An arginine in a long loop of the target, a DUF309 domain-containing protein, formed a salt bridge with an aspartate of the starting design, a 90-residue minibinder. Target helices on either side of that loop completed the site. All structures and outcomes here were computed, and none was confirmed by experiment.

Target sequence: MSIYEPLYIDYLIYFNRDQDYFECHEVLEELWLERNRDSLYKGLLQIAVGLYHFRNGNLRGGTMMLQSSLDLLEPYPATTLGIELGILVQEVKAIVKQLSEPDAQSVTYRDLSIRIVDEVLEQEISRRSLELKPNIPQRRSPTRGRIYEEKMKAMDQSKS

Starting binder: SRRRRRRRRLERIQRLLERLIARATNPEIKRRLQAGYFYVEELLERLDEGDDEAAFQLLARDPGFDGPDSPFLSSYEDRIDFIKKLGAQD

Predicted structure:
Amino acid sequence: MSIYEPLYIDYLIYFNRDQDYFECHEVLEELWLERNRDSLYKGLLQIAVGLYHFRNGNLRGGTMMLQSSLDLLEPYPATTLGIELGILVQEVKAIVKQLSEPDAQSVTYRDLSIRIVDEVLEQEISRRSLELKPNIPQRRSPTRGRIYEEKMKAMDQSKS
Amino acid sequence: SRRRRRRRRLERIQRLLERLIARATNPEIKRRLQAGYFYVEELLERLDEGDDEAAFQLLARDPGFDGPDSPFLSSYEDRIDFIKKLGAQD
Repeated sequence: MSIYEPLYIDYLIYFNRDQDYFECHEVLEELWLERNRDSLYKGLLQIAVGLYHFRNGNLRGGTMMLQSSLDLLEPYPATTLGIELGILVQEVKAIVKQLSEPDAQSVTYRDLSIRIVDEVLEQEISRRSLELKPNIPQRRSPTRGRIYEEKMKAMDQSKS
Repeated sequence: SRRRRRRRRLERIQRLLERLIARATNPEIKRRLQAGYFYVEELLERLDEGDDEAAFQLLARDPGFDGPDSPFLSSYEDRIDFIKKLGAQD
């Protein structure tokens, strides 16, 4: 039996192999709630959510979420849960610093990778990667959606 | 299943919004709560269509509360916490 949570292994695969931050959020939110809202899993979850927003051009939301992840992860050792957490935290700090400067709009998005250092974890990731299929996202327009747009418009017109 | 669990979380959020909208006396706060409610309707429709990621993608640009201090989700519980704070400003 593995000492690593299956959902944590899936998170690492989605993060490193697929850059699928939606699935990262889904698997780790489930784990976070199952583990009594453990702040370590919440912090890792927030890195994925922050990168999702940053990648999609939401610099404000990405910056806020990445900063929140730093606040949660700061107390943990540099090597934690079989990964180089300290290196990941430093990379996130660099992004937050860049996005907090006046020329944040010139910052180019880049994916991050989580460095795996425990051989048992690496072997379990490799095995699970053969089974875990990539998610193919059903992407939609960046608008808020038909129902929201129609109802906001109707509400504003009725008050005018 | 994850879809069923997501739906229950959204329905819980919807019921909270309904209660706060019914009580709201400040027009600006009521408008923001109503905007949040319309977003939940959109998310529920996407789940009923089997398009789970669409709900997450709709939040990528704007969380639906029609204001510059609107939160970005890291969890459904964070959305509940923001709704309660917004209602408390009434």

The binder's first helix offered arginines to target glutamates, and its second lay along target residues Arg144 to Asp156. Its third helix and the following loop reached the surface around the target's Phe22, Tyr52 and His53.

The first candidate changed binder Phe72 to Leu, and the two designs were predicted to bind about equally. This loop residue traded contacts with the target's His53 and Gly61 for Met64 and Met65, apparently an even exchange of nonpolar packing. Phenylalanine stayed.

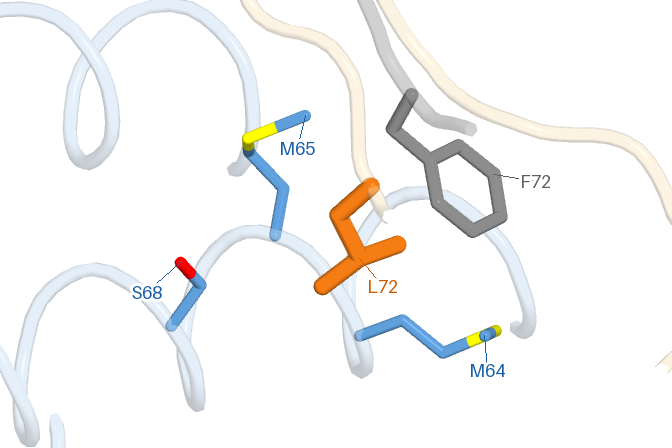
Phe72 to Leu near target Met64, Met65 and Ser68, with the old binder laid onto the new pose, the old side chain gray, the new one orange and target residues blue. In every panel, a dashed line is a polar contact in that particular model; only those that persist from model to model count as bonds in the text.

The binder bearing Ala60 to Trp was predicted to stick about as well as the starting design. Alanine, in the third helix, had only grazed the target's His53, whereas tryptophan lay against Tyr52, His53, Asn56 and Pro142. The extra surface brought no clear benefit, and the replacement was dropped.

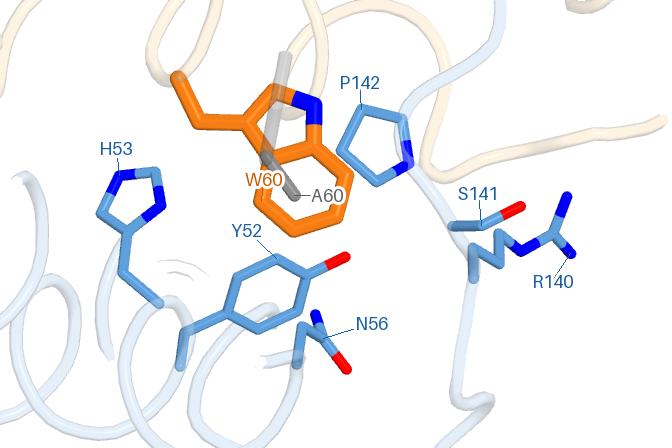
Ala60 to Trp, overlaid on the new pose, near target Tyr52, His53, Asn56 and Pro142.

Modelled binding after the paired binder replacements Gln34 to Met and Glu53 to Ser was worse than that of the starting design. The original residues had rested on the target's Met155 and Phe22, respectively. This candidate could not be placed reliably, so contacts offered no explanation, and neither replacement could be blamed alone.

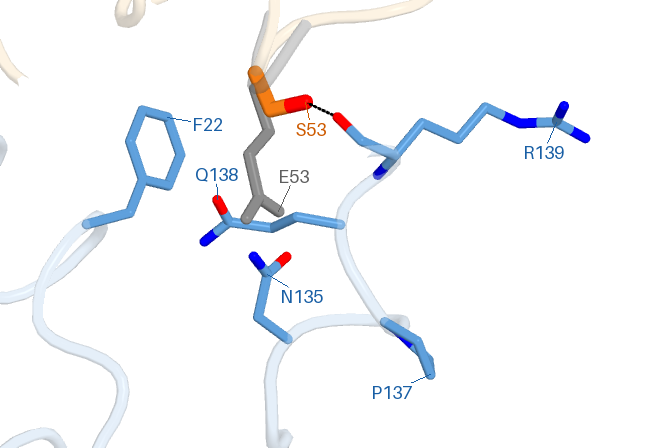
Glu53 to Ser, with target Phe22, Pro137, Gln138 and Arg139.

With binder Arg6 to His, predicted binding was essentially unaffected. In the first helix, a salt bridge to the target's Glu26 became a hydrogen bond with some packing. Binder Arg5 picked up a salt bridge to that glutamate, perhaps compensating. Arg6 was retained.

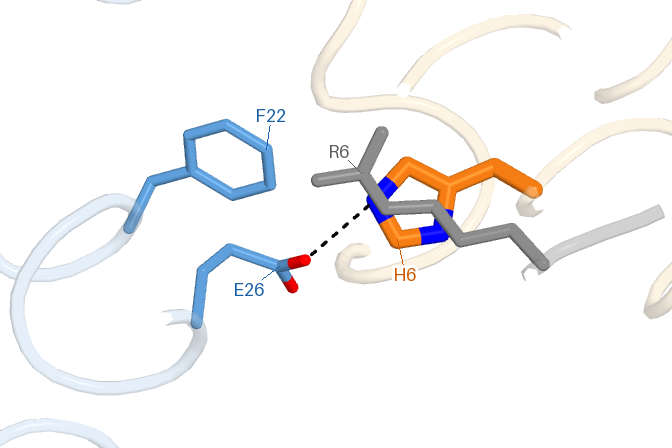
Arg6 to His beside target Phe22 and Glu26.

The binder's Leu73 to Val variant and the starting design came out level in predicted binding. Both side chains merely brushed the target's Val49 and Met65, so this loop position probably had little to lose. Leucine stayed.

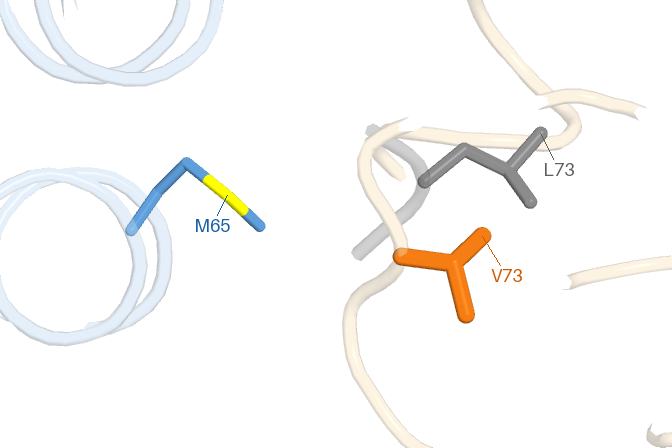
Leu73 to Val beside target Met65.

The binder bearing Ala60 to Thr was predicted to stick far better, and became the best design so far. Where alanine had hardly reached the target, threonine packed against its Val49 and hydrogen-bonded to its His53. Threonine carries both a methyl and a hydroxyl, and that match to a partly polar surface may explain why it helped where tryptophan's bulk had not.

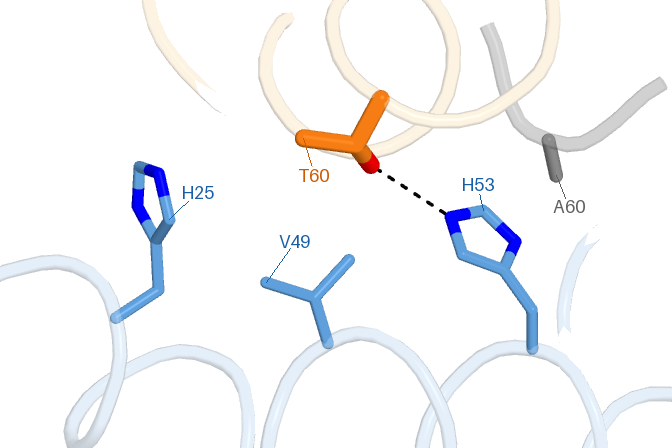
Ala60 to Thr, overlaid on the new pose, with target His25, Val49 and His53.

Computed binding after binder Asp51 to Ser was far worse than that of the Thr60 design. The loop aspartate had formed the salt bridge with the target's Arg140, which the short, neutral serine scarcely reached. Losing the charge pair was the likely cause, though binder Gln57 also lost its contacts with target Tyr52 and Thr143.

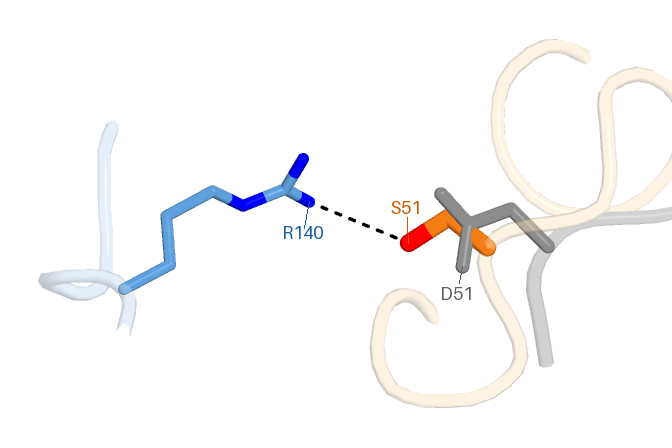
Asp51 to Ser beside target Arg140.

As for binder Phe38 to Tyr, predicted binding hardly moved. From the second helix, either ring lay against the target's Tyr148, Lys151, Met152 and Met155, suggesting that the ring did the work and the hydroxyl added little. Phenylalanine was kept.

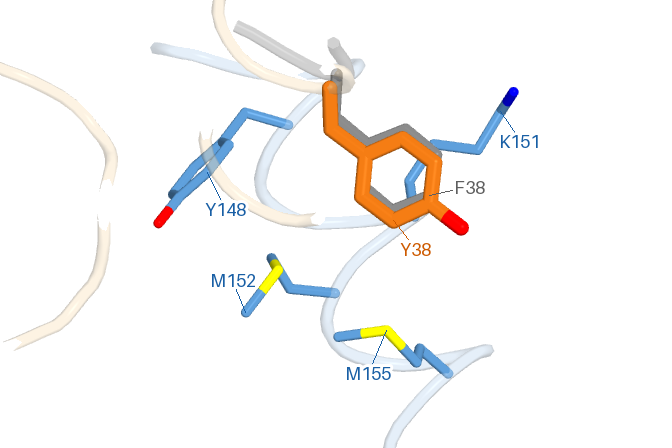
Phe38 to Tyr among target Tyr148, Lys151, Met152 and Met155.

Against the best design so far, the binder's Glu42 to Tyr variant was predicted to bind far more weakly. This second-helix glutamate had hydrogen-bonded to the backbone of target Arg146, Ile147 and Tyr148, at the start of a helix, where exposed amide groups welcome a negative charge. Tyrosine instead lay along target Thr143 to Gly145 and bonded to the Thr143 backbone, apparently a poor substitute for capping the helix.

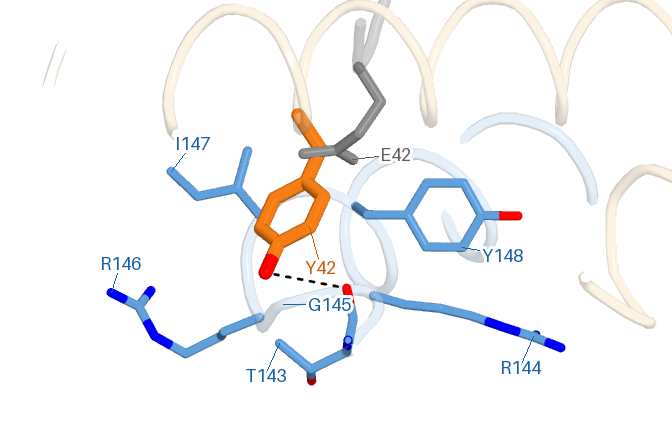
Glu42 to Tyr along target residues Thr143 to Tyr148.

The binder bearing Arg61 to Pro was expected to stick far worse than the best design so far. Arginine had leaned on the target's His53 and hydrogen-bonded to its Thr143 backbone. Proline made no lasting contact, and the binder shifted position. Lacking a backbone amide hydrogen, proline may also have distorted the third helix.

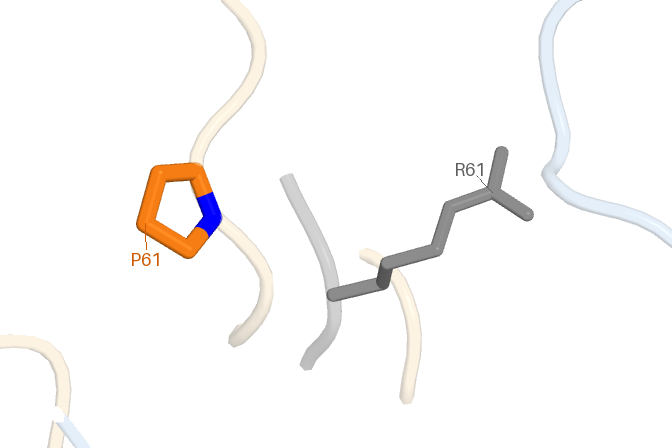
Arg61 to Pro, overlaid on the new pose, with no target residue near enough to draw.

Predicted binding after binder Glu42 to Asp was better than that of the best design so far, and the replacement was carried forward alongside Thr60. Aspartate preserved the backbone hydrogen bonds to target Arg146, Ile147 and Tyr148. Nearby, binder Glu41 gained packing on target Ile147, and binder Glu45 a salt bridge with target Arg146. The shorter acid plausibly drew the helix closer while maintaining the cap.

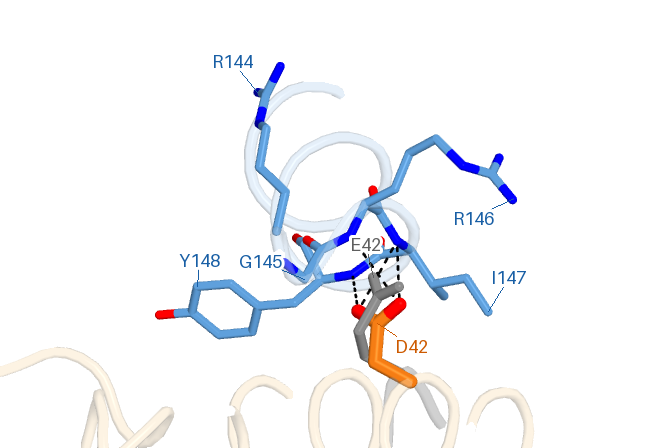
Glu42 to Asp along target residues Arg144 to Tyr148.

With binder Arg61 to Ser and Phe72 to Tyr together, modelled binding improved, and both joined the best design so far. Position 61 gave up the target's His53 and Thr143, and bonded through its own backbone to target Asn58. Tyrosine kept phenylalanine's packing on target Gly61 and Met64, adding packing and a hydrogen bond with Arg60. Neither replacement could take sole credit, but arginine's dispensability here suggested that the earlier trouble lay with proline itself.

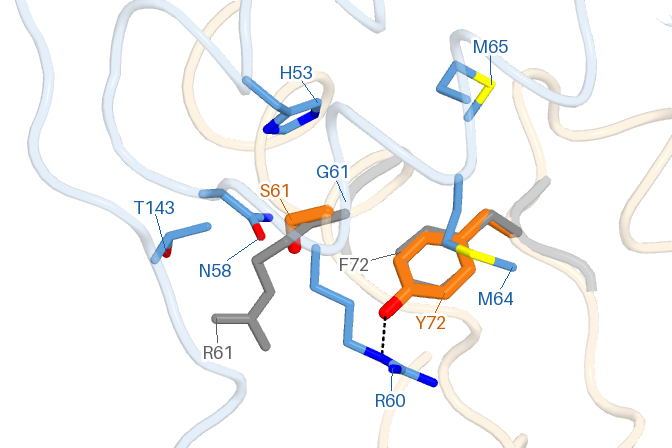
Arg61 to Ser and Phe72 to Tyr, with target His53, Asn58, Arg60, Gly61 and Met64.

Set against that new design, the binder's Tyr72 to Met variant was predicted to bind more weakly. Methionine touched the target's Gly61, Met64 and Met65 but let go of Arg60, and binder Ser61 lost its bond to target Asn58. Since leucine had earlier matched phenylalanine, tyrosine's advantage probably lay in its hydroxyl and its reach to Arg60 more than in aromaticity alone.

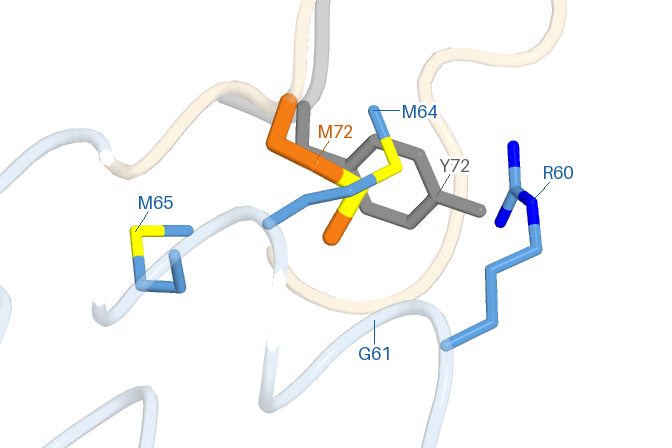
Tyr72 to Met near target Arg60, Gly61, Met64 and Met65.

The binder bearing Ala35 to Leu was computed to stick about as well as the best design so far. Leucine extended this second-helix position's contacts from target Tyr148 and Met152 to Met155 as well. However, binder Arg31 and Phe38 came off target Met152, and binder Glu41 lost its salt bridge to target Lys151. Gains and losses seemed to cancel, and alanine stayed.

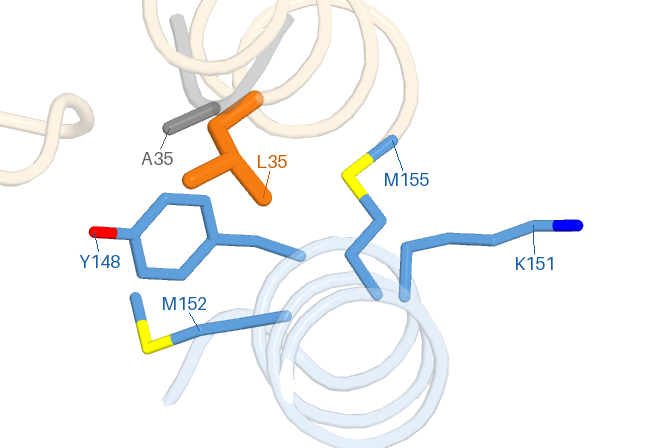
Ala35 to Leu among target Tyr148, Lys151, Met152 and Met155.

Predicted binding after binder Gln57 to Thr was worse than that of the best design so far. From the third helix, glutamine had spanned target Tyr52 and Thr143 and hydrogen-bonded to the Ser141 backbone. Threonine bonded to target Tyr52 and touched Arg140, but lost the other two partners, while binder Arg46 lost its bonds to target Thr143 and Arg144. The shorter side chain probably held the loop less well.

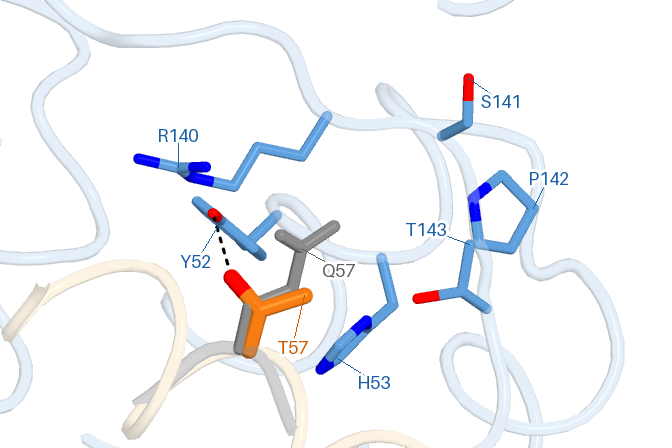
Gln57 to Thr with target Tyr52, His53 and Arg140 to Thr143.

The best design overall combined Glu42 to Asp, Ala60 to Thr, Arg61 to Ser and Phe72 to Tyr. It was predicted to bind far better than the starting design, with a confidently modelled interface.

Final binder: SRRRRRRRRLERIQRLLERLIARATNPEIKRRLQAGYFYVEDLLERLDEGDDEAAFQLLTSDPGFDGPDSPYLSSYEDRIDFIKKLGAQD

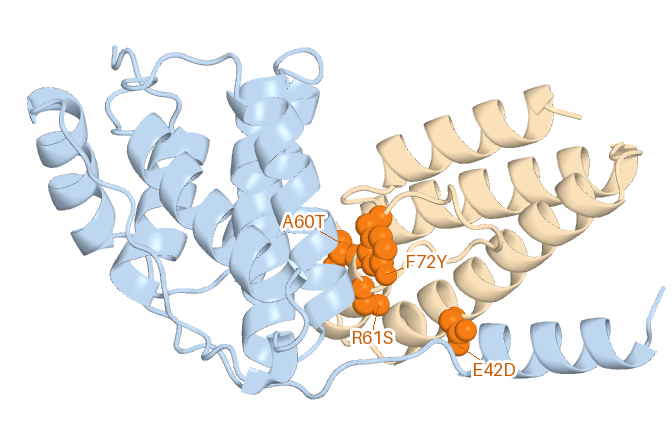
The final complex, with the target pale blue, the binder pale orange and the side chains that differ from the start as orange spheres.

For this target, the predictions favored well-placed polar groups over added bulk. Along the target's long loop and the helix after it, they preferred an acid at binder position 42, ideally aspartate, to cap the helix, an aspartate at 51 to pair with target Arg140, and glutamine's reach at 57. On the neighboring surface, they favored threonine at binder position 60 against target Val49 and His53, and tyrosine at 72 against target Arg60, with serine accommodated at binder position 61.

Packing around the target's Tyr148 and Met152 was more forgiving, accepting phenylalanine or tyrosine at binder position 38 and alanine or leucine at 35. The predictions argued against methionine in place of binder Tyr72 and threonine at 57, and most strongly against tyrosine at 42, serine at 51 and proline at 61.